Mutating a minibinder against a Bacteroidota aldolase

The target is bifunctional 4-hydroxy-2-oxoglutarate aldolase/2-dehydro-3-deoxy-phosphogluconate aldolase from Bacteroidota.

Target sequence: MTQHEIAALVKQTGFMPLFTHTDVTVCKNVLKASYDAGVRLFEFTNRNENSFDIFIELRKYCSQSLPGMILGIGTIKNGQQAEQFIHAGADFLISPLINHEIHEVSSKHKKLWMPGCATPSDIGMAENWGINIVKIFPAKQLGGPAFIKAVKAVFPNMQFMTTGGVEPTQDDISSWFKSGVAAVGIGSQLFPPDWLADNQYEKVTEHVKNIIGYIDNARK

Starting binder sequence: SVDPVDDPIARVLRLASKANLQGATLEEFKAELRALLDRYAREHPDGAPAGATEEQRRRSKANQAEIRRILETAEDVDELFERLRALYLQ

A model of the two together, with the target as the first chain:
Amino acid sequence: MTQHEIAALVKQTGFMPLFTHTDVTVCKNVLKASYDAGVRLFEFTNRNENSFDIFIELRKYCSQSLPGMILGIGTIKNGQQAEQFIHAGADFLISPLINHEIHEVSSKHKKLWMPGCATPSDIGMAENWGINIVKIFPAKQLGGPAFIKAVKAVFPNMQFMTTGGVEPTQDDISSWFKSGVAAVGIGSQLFPPDWLADNQYEKVTEHVKNIIGYIDNARK
Amino acid sequence: SVDPVDDPIARVLRLASKANLQGATLEEFKAELRALLDRYAREHPDGAPAGATEEQRRRSKANQAEIRRILETAEDVDELFERLRALYLQ
């Protein structure tokens, strides 16, 4: 899929689950449980020393066992990391920051990059580079839905994905979409450690299905 | 089942990616990857780790040969990674 098709899919689904773990089996099981719930966009995050090795395994697992799964990489902080994961087969890149070197690498390879923005200056920089979708992070601490409403008024053509403090409830998800976000990113609250430790992946699938339902309801 | 970490293509992708981060030239990449394949062949003279099925051994040997063909014919780093990744994802 092209970078434009992936960006359109982010807007179409409104949902970006994100996850990392040091155990590749846990990562595969989380991907499978999410896939069974209907997820086709997934952010694995580069937060552990072995994250690259795990990503290589997950890339192959998706290709062989999860047809149509679009697997991206998050927590990309520099151009070297961007290049590394693009070469490993990342479908898209996500960062907690905005950095011109990453923009150059993603543009060279024609890969979607969603920079992390926290201020109007960050969002304006992304817009000036021709970036049309950004991550707002950490969204709750920045002012929640009210922050989105304010920046949307100034950047009406920018698409926002909010990550950080999105609660997995109908009410909270509805408040984000009413503010005009294109999507929400949700991580740890989708994947309770107790459920993973006890191999309760059917609970994960059901929980993710519920969240998709809340998003669909919020966007009606 | 064979441990995916011992897959020769996965080892090649990891080494090539690491060498790229260190600013290696195309010929430096190729040299390091050939050396890795030579070591892998010495460690696994039957083509795959102990416990592999005959089909897994045949596939591993075919993949190693294809990696060597890629190393002979790739003209730049991006082509090298693209072809290695395509082989890995089969």

All structures and binding outcomes described here are computed, not measured.

1. In the starting binder, the first baseline, Asp78 hydrogen-bonds to target His87 but lies near the like charge of target Glu83. What does p.Asp78Trp do? Prediction: The mutation is strongly disfavored by the calculation and is dropped. No reliable binding arrangement emerges; perhaps the bulky indole cannot replace a small polar partner for His87.

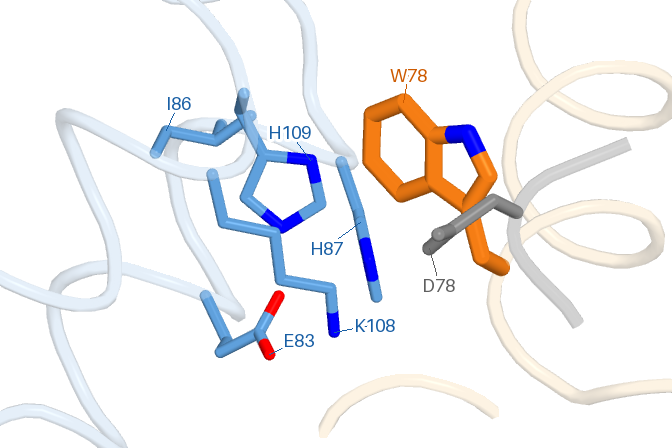
Binder p.Asp78Trp, old side chain gray and new orange, with target residues including Glu83, His87 and Lys108 in blue. Dashes in these pictures mark polar contacts in a single prediction; the text follows the consensus of the predictions, so the two can differ.

2. Binder Phe81, in helix 4, rests against target His87, while binder Pro8 and Asp38 make no lasting target contact. How do p.Pro8Val, p.Asp38Ala and p.Phe81Met fare together? Prediction: The predicted effect is positive, and this design becomes the baseline. Met81 still meets His87, and the salt bridge to target Lys60 passes from binder Asp7 to Asp6. The start of helix 1 may settle differently, but no single mutation can be credited.

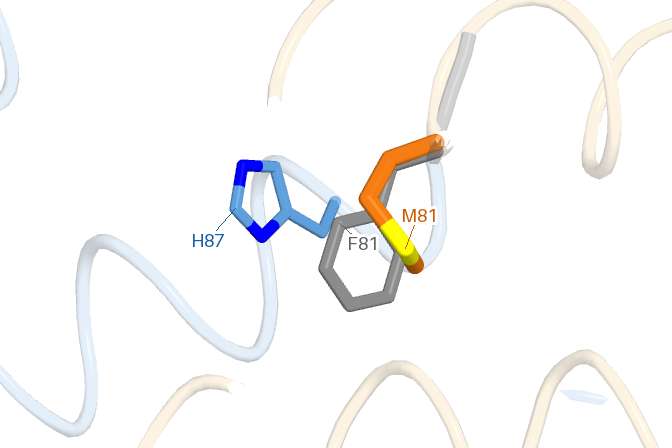
Binder p.Phe81Met beside target His87.

3. Ala10, in the binder's helix 1, has no consistent contact with the target. What follows from p.Ala10Val? Prediction: It is expected to enhance affinity and joins the baseline. Val10 grazes target Ile56, and binder Ser17 and Arg85 gain hydrogen bonds to target Gln84 and the Ile86 backbone, respectively, though some other contacts fade. The larger nonpolar group probably helps fill a gap.

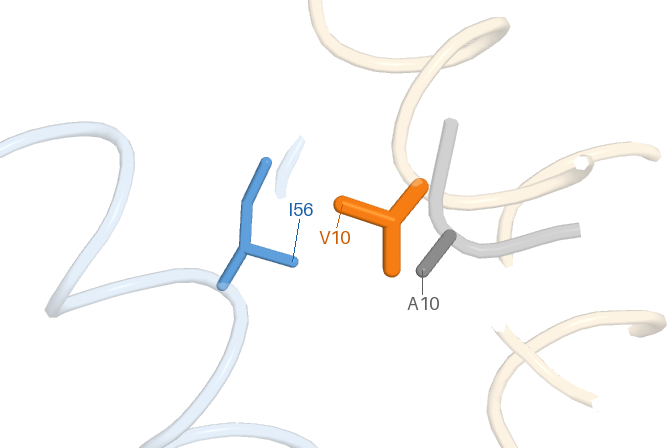
Binder p.Ala10Val beside target Ile56.

4. Binder Arg85, in helix 4, hydrogen-bonds to the target backbone at Ile86 and His87 and lies against Gly89. How does p.Arg85Phe compare? Prediction: This design is less likely to bind, by the model, so Arg85 stays. Phe85 contacts target Ile56 and Ala88, but its ring cannot donate those hydrogen bonds, and the new packing apparently does not compensate.

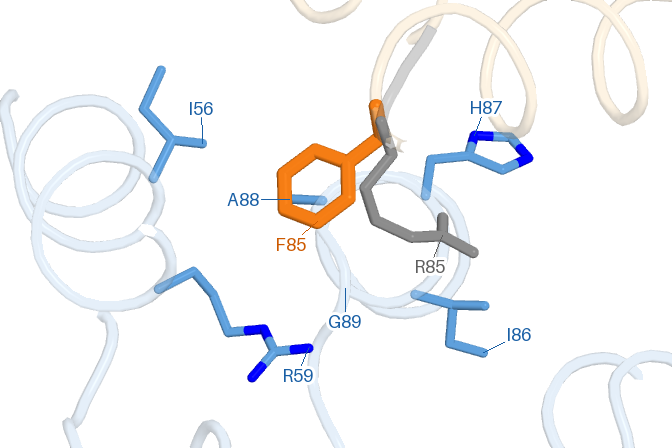
Binder p.Arg85Phe with target Ile56, Ile86, His87 and Ala88.

5. Binder Glu27, in helix 2, has no regular partner on the target. Does p.Glu27Ala matter? Prediction: Computed binding is essentially unchanged, and the baseline stands. Ala27 also makes no lasting contact, which likely explains the indifference.

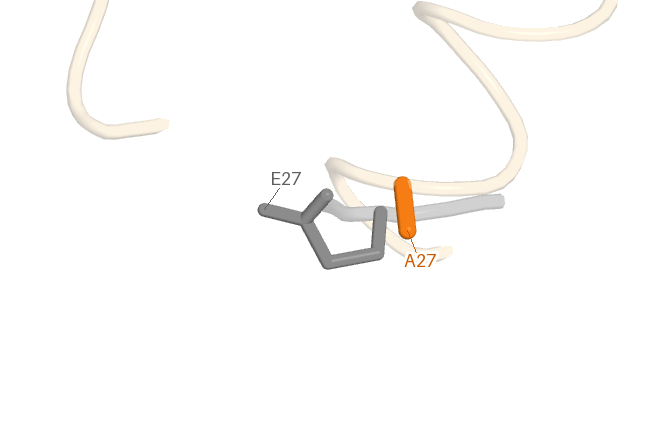
Binder p.Glu27Ala, with no target residue near enough to show.

6. Binder Leu13 brushes target Phe52 and Ile56; binder Asp78 now engages target His87, Lys108 and His109; and binder Leu89 meets target Arg59, Lys60 and Ser63. What comes of p.Leu13Tyr, p.Asp78His and p.Leu89Ile? Prediction: The predicted effect is strongly negative, and none is kept. The model cannot place the binder with confidence. Losing the Asp78 salt bridge to Lys108 may contribute, but the mutations cannot be separated.

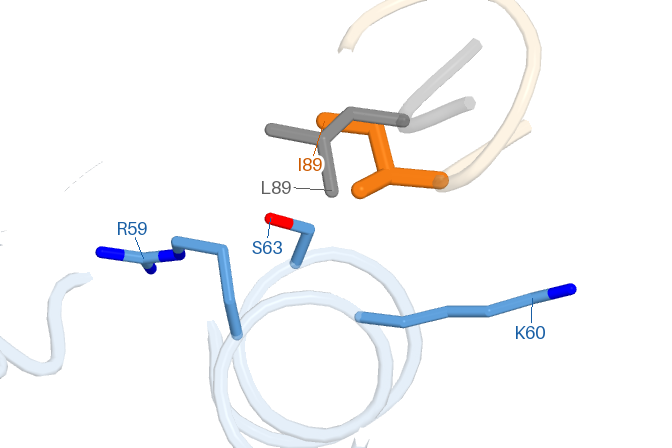
Binder p.Leu89Ile with target Arg59, Lys60 and Ser63.

7. Binder Ser1 skims target Glu57, binder Arg14 forms a salt bridge with target Asp53, and binder Asp78 forms one with target Lys108. What happens with p.Ser1His, p.Arg14His and p.Asp78Gln? Prediction: By the model, binding becomes far less likely, so the baseline holds. There is no dependable complex to inspect, although removing the charges behind both salt bridges is a plausible cause.

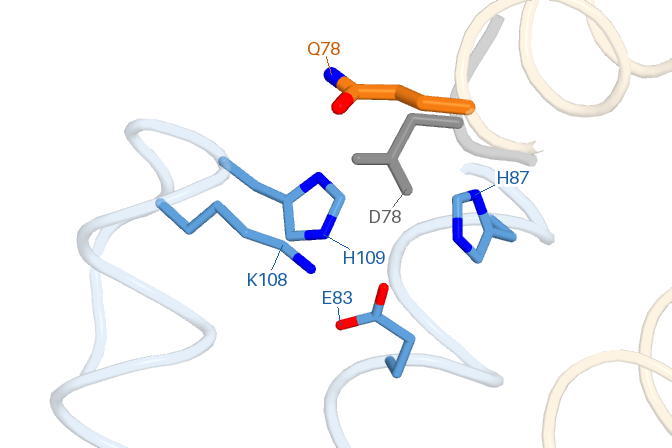
Binder p.Asp78Gln with target Glu83, His87, Lys108 and His109.

8. Binder Asp6, in helix 1, pairs its charge with target Lys60. What is the effect of p.Asp6Gln? Prediction: It is expected to reduce affinity sharply and is discarded. Gln6 still touches Lys60 and hydrogen-bonds to it, while binder Arg85 loses its bond to the target Ile86 backbone. A neutral amide seems a poor substitute for a negative charge beside this lysine.

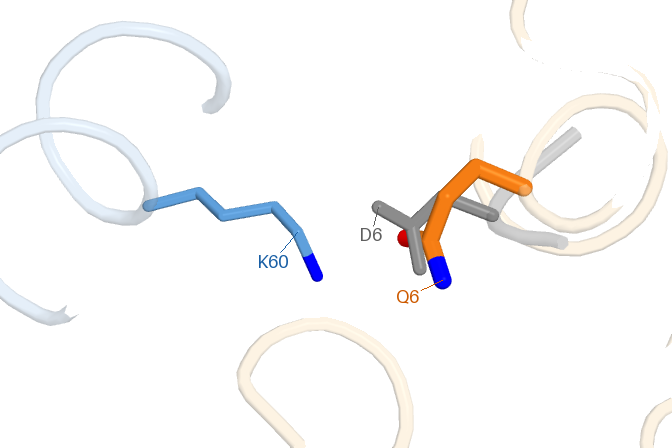
Binder p.Asp6Gln beside target Lys60.

9. Binder Met81 leans on target His87, whereas binder Thr25, Phe29 and Ala65 lack stable target contacts. How does a design with p.Thr25Ser, p.Phe29Met, p.Ala65Glu and p.Met81Phe fare? Prediction: It is strongly favored by the calculation and becomes the baseline. The restored Phe81 lies against His87, and the other mutated residues remain without target partners. Elsewhere, binder Val2 and Val10 settle against target Glu57 and Ile56, respectively, and binder Asn20 hydrogen-bonds to target Glu83. This suggests a subtle reseating of the binder, with no one mutation identifiable as the cause.

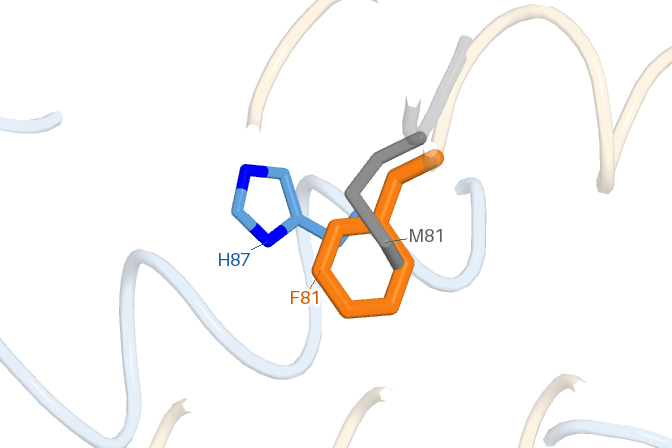
Binder p.Met81Phe beside target His87.

10. Binder Asp6 pairs with target Lys60, and binder Arg14 with target Asp53 and Glu57. Binder Leu89 rests on target Arg59 and Lys60, the latter also brushed by binder Gln90. What do p.Asp6His, p.Arg14Glu, p.Leu89Asp and p.Gln90Ile do? Prediction: A large negative effect is predicted, and the set is rejected. No trustworthy placement is found. Repulsion is a reasonable inference, since Glu14 would face acidic residues, and the loss of Asp6 may add to the cost.

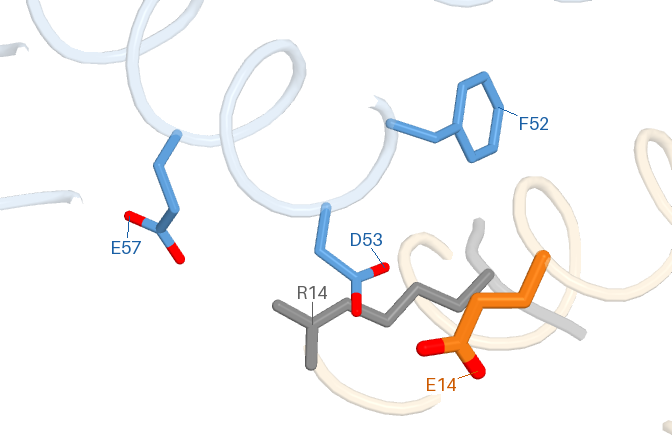
Binder p.Arg14Glu with target Phe52, Asp53 and Glu57.

11. Binder Asn20, in helix 1, hydrogen-bonds to target Glu83. What changes with p.Asn20His? Prediction: The calculation rates the two designs about equally, and Asn20 remains. His20 also bonds to Glu83, so either hydrogen-bond donor appears to serve.

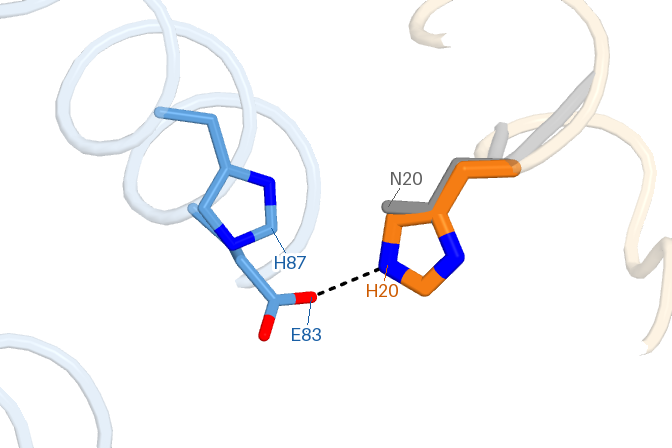
Binder p.Asn20His with target Glu83 and His87.

12. Binder Ser17 touches target Phe52 and hydrogen-bonds to Gln84. Binder Tyr88 lies across target Ile56 and Lys60, bonding to the Ile56 backbone, while binder Ala50 and Glu65 have no persistent target contact. What results from p.Ser17Leu, p.Ala50Gly, p.Glu65Ala and p.Tyr88Met? Prediction: The combination is expected to reduce affinity greatly and is not adopted. Leu17 reaches target Phe52 and His87, and Met88 still meets Ile56, but both side-chain hydrogen bonds vanish. The missing hydroxyls may be responsible, though neither is tested alone.

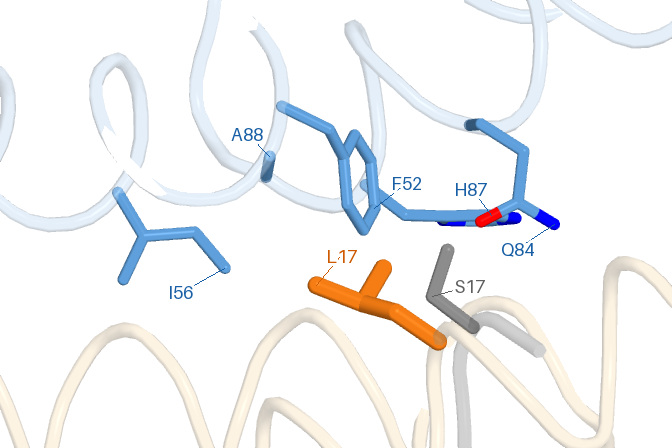
Binder p.Ser17Leu with target Phe52, Gln84 and His87.

13. Binder Arg85 now hydrogen-bonds to the backbone of target His87 and touches Gly89. How does p.Arg85Glu fare? Prediction: The calculation disfavors it, leaving the baseline intact. Glu85 keeps the Gly89 contact but loses the hydrogen bond. As with phenylalanine, the likely problem is a side chain that cannot donate to a backbone carbonyl.

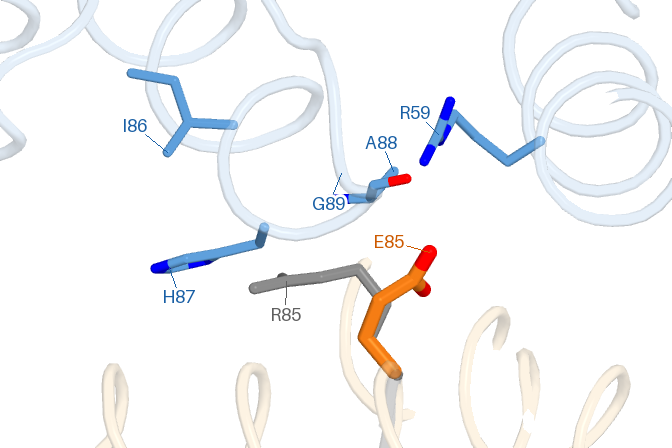
Binder p.Arg85Glu with target Arg59, His87 and Gly89.

14. Binder Leu21 contacts target Gln80 and Gln84. In binder helix 4, Asp78 engages target His87 and Lys108, Phe81 meets target His87, and Leu89 meets target Arg59 and Lys60. What about p.Leu21Pro, p.Asp78Asn, p.Phe81Trp and p.Leu89Tyr? Prediction: This design is much less likely to bind, by the model, and is set aside. Pro21 still touches Gln80 but loses the backbone hydrogen bond to it, and Asn78 only grazes target His87 and His109. Trp81 stays on His87, while Tyr89 adds contact with target Ile56 and a bond to the Ala88 backbone. The lost polar contacts, or proline straining helix 1, may outweigh those gains.

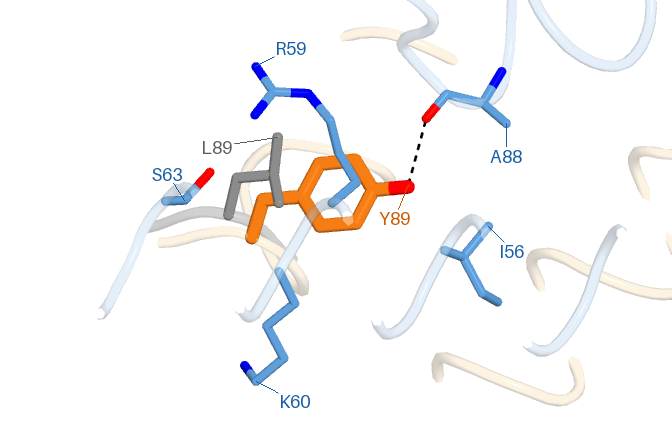
Binder p.Leu89Tyr with target Ile56, Arg59, Lys60 and Ala88.

15. Val2, in the binder's opening loop, sits against target Glu57. What does p.Val2Tyr bring? Prediction: The predicted effect is neutral, and Val2 is retained. Tyr2 meets the same residue, and the backbone of binder Ser1 gains a hydrogen bond to it. This loop position probably tolerates different sizes.

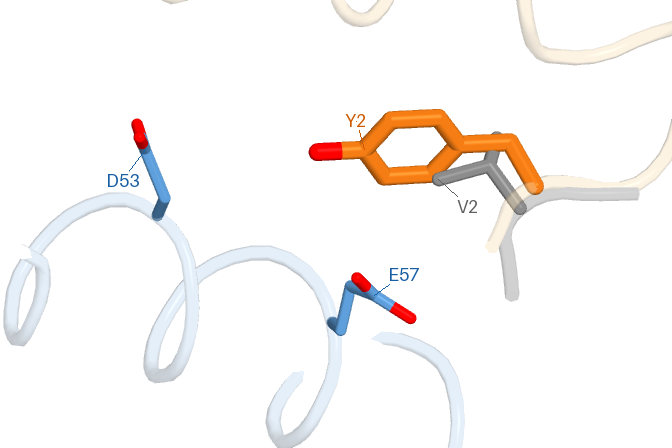
Binder p.Val2Tyr with target Asp53 and Glu57.

16. Binder Arg14 pairs with target Asp53 and Glu57, while binder Ser17 and Arg85 hydrogen-bond to target Gln84 and the His87 backbone, respectively. How do p.Arg14Glu, p.Ser17Phe and p.Arg85Ala compare with the baseline? Prediction: They are heavily disfavored by the calculation and are not carried forward. The binder's position becomes uncertain. Charge reversal and the loss of hydrogen-bond donors could each contribute.

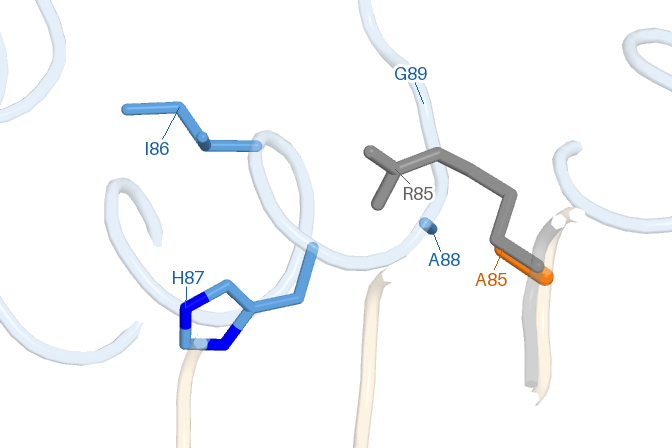
Binder p.Arg85Ala with target Ile86, His87, Ala88 and Gly89.

The best overall is design 9, which by the model is far more likely to bind than the start. It carries p.Pro8Val, p.Ala10Val, p.Thr25Ser, p.Phe29Met, p.Asp38Ala and p.Ala65Glu, with position 81 back to phenylalanine.

Final binder sequence: SVDPVDDVIVRVLRLASKANLQGASLEEMKAELRALLARYAREHPDGAPAGATEEQRRRSKANQEEIRRILETAEDVDELFERLRALYLQ

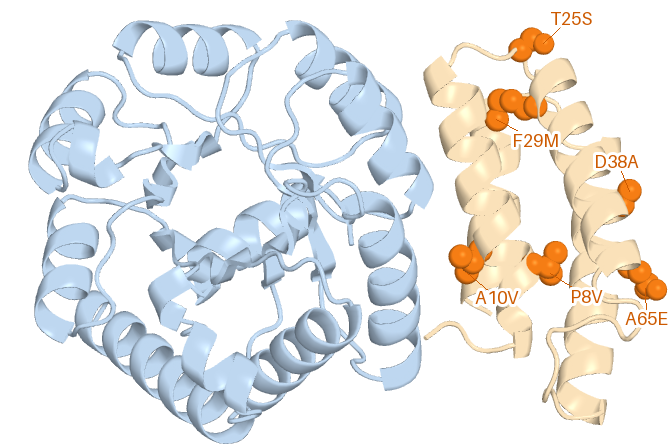
The final complex, target pale blue and binder pale orange, with side chains that differ from the start as orange spheres.

The predictions favor an interface carried by binder helices 1 and 4. Single mutations give the clearest evidence: a negative charge at binder position 6 for target Lys60, valine over alanine at 10 for target Ile56, and a donor such as arginine at 85 for the target backbone at His87. Binder Asp78, beside target His87 and Lys108, also looks worth keeping, since every design replacing it fares far worse, though only tryptophan is tested alone.

Modelled contacts and combined mutations suggest, less firmly, a positive charge at binder position 14 for target Asp53 and Glu57, and hydroxyls at 17 and 88 for target Gln84 and the Ile56 backbone. They also support nonpolar side chains at 21, 81 and 89, facing target Gln80, His87 and Lys60, respectively. Binder positions 2, 20 and 27 tolerate the substitutions tried. Above all, the predictions argue against neutralizing or reversing paired charges, and against trading hydrogen bonds for hydrophobic bulk.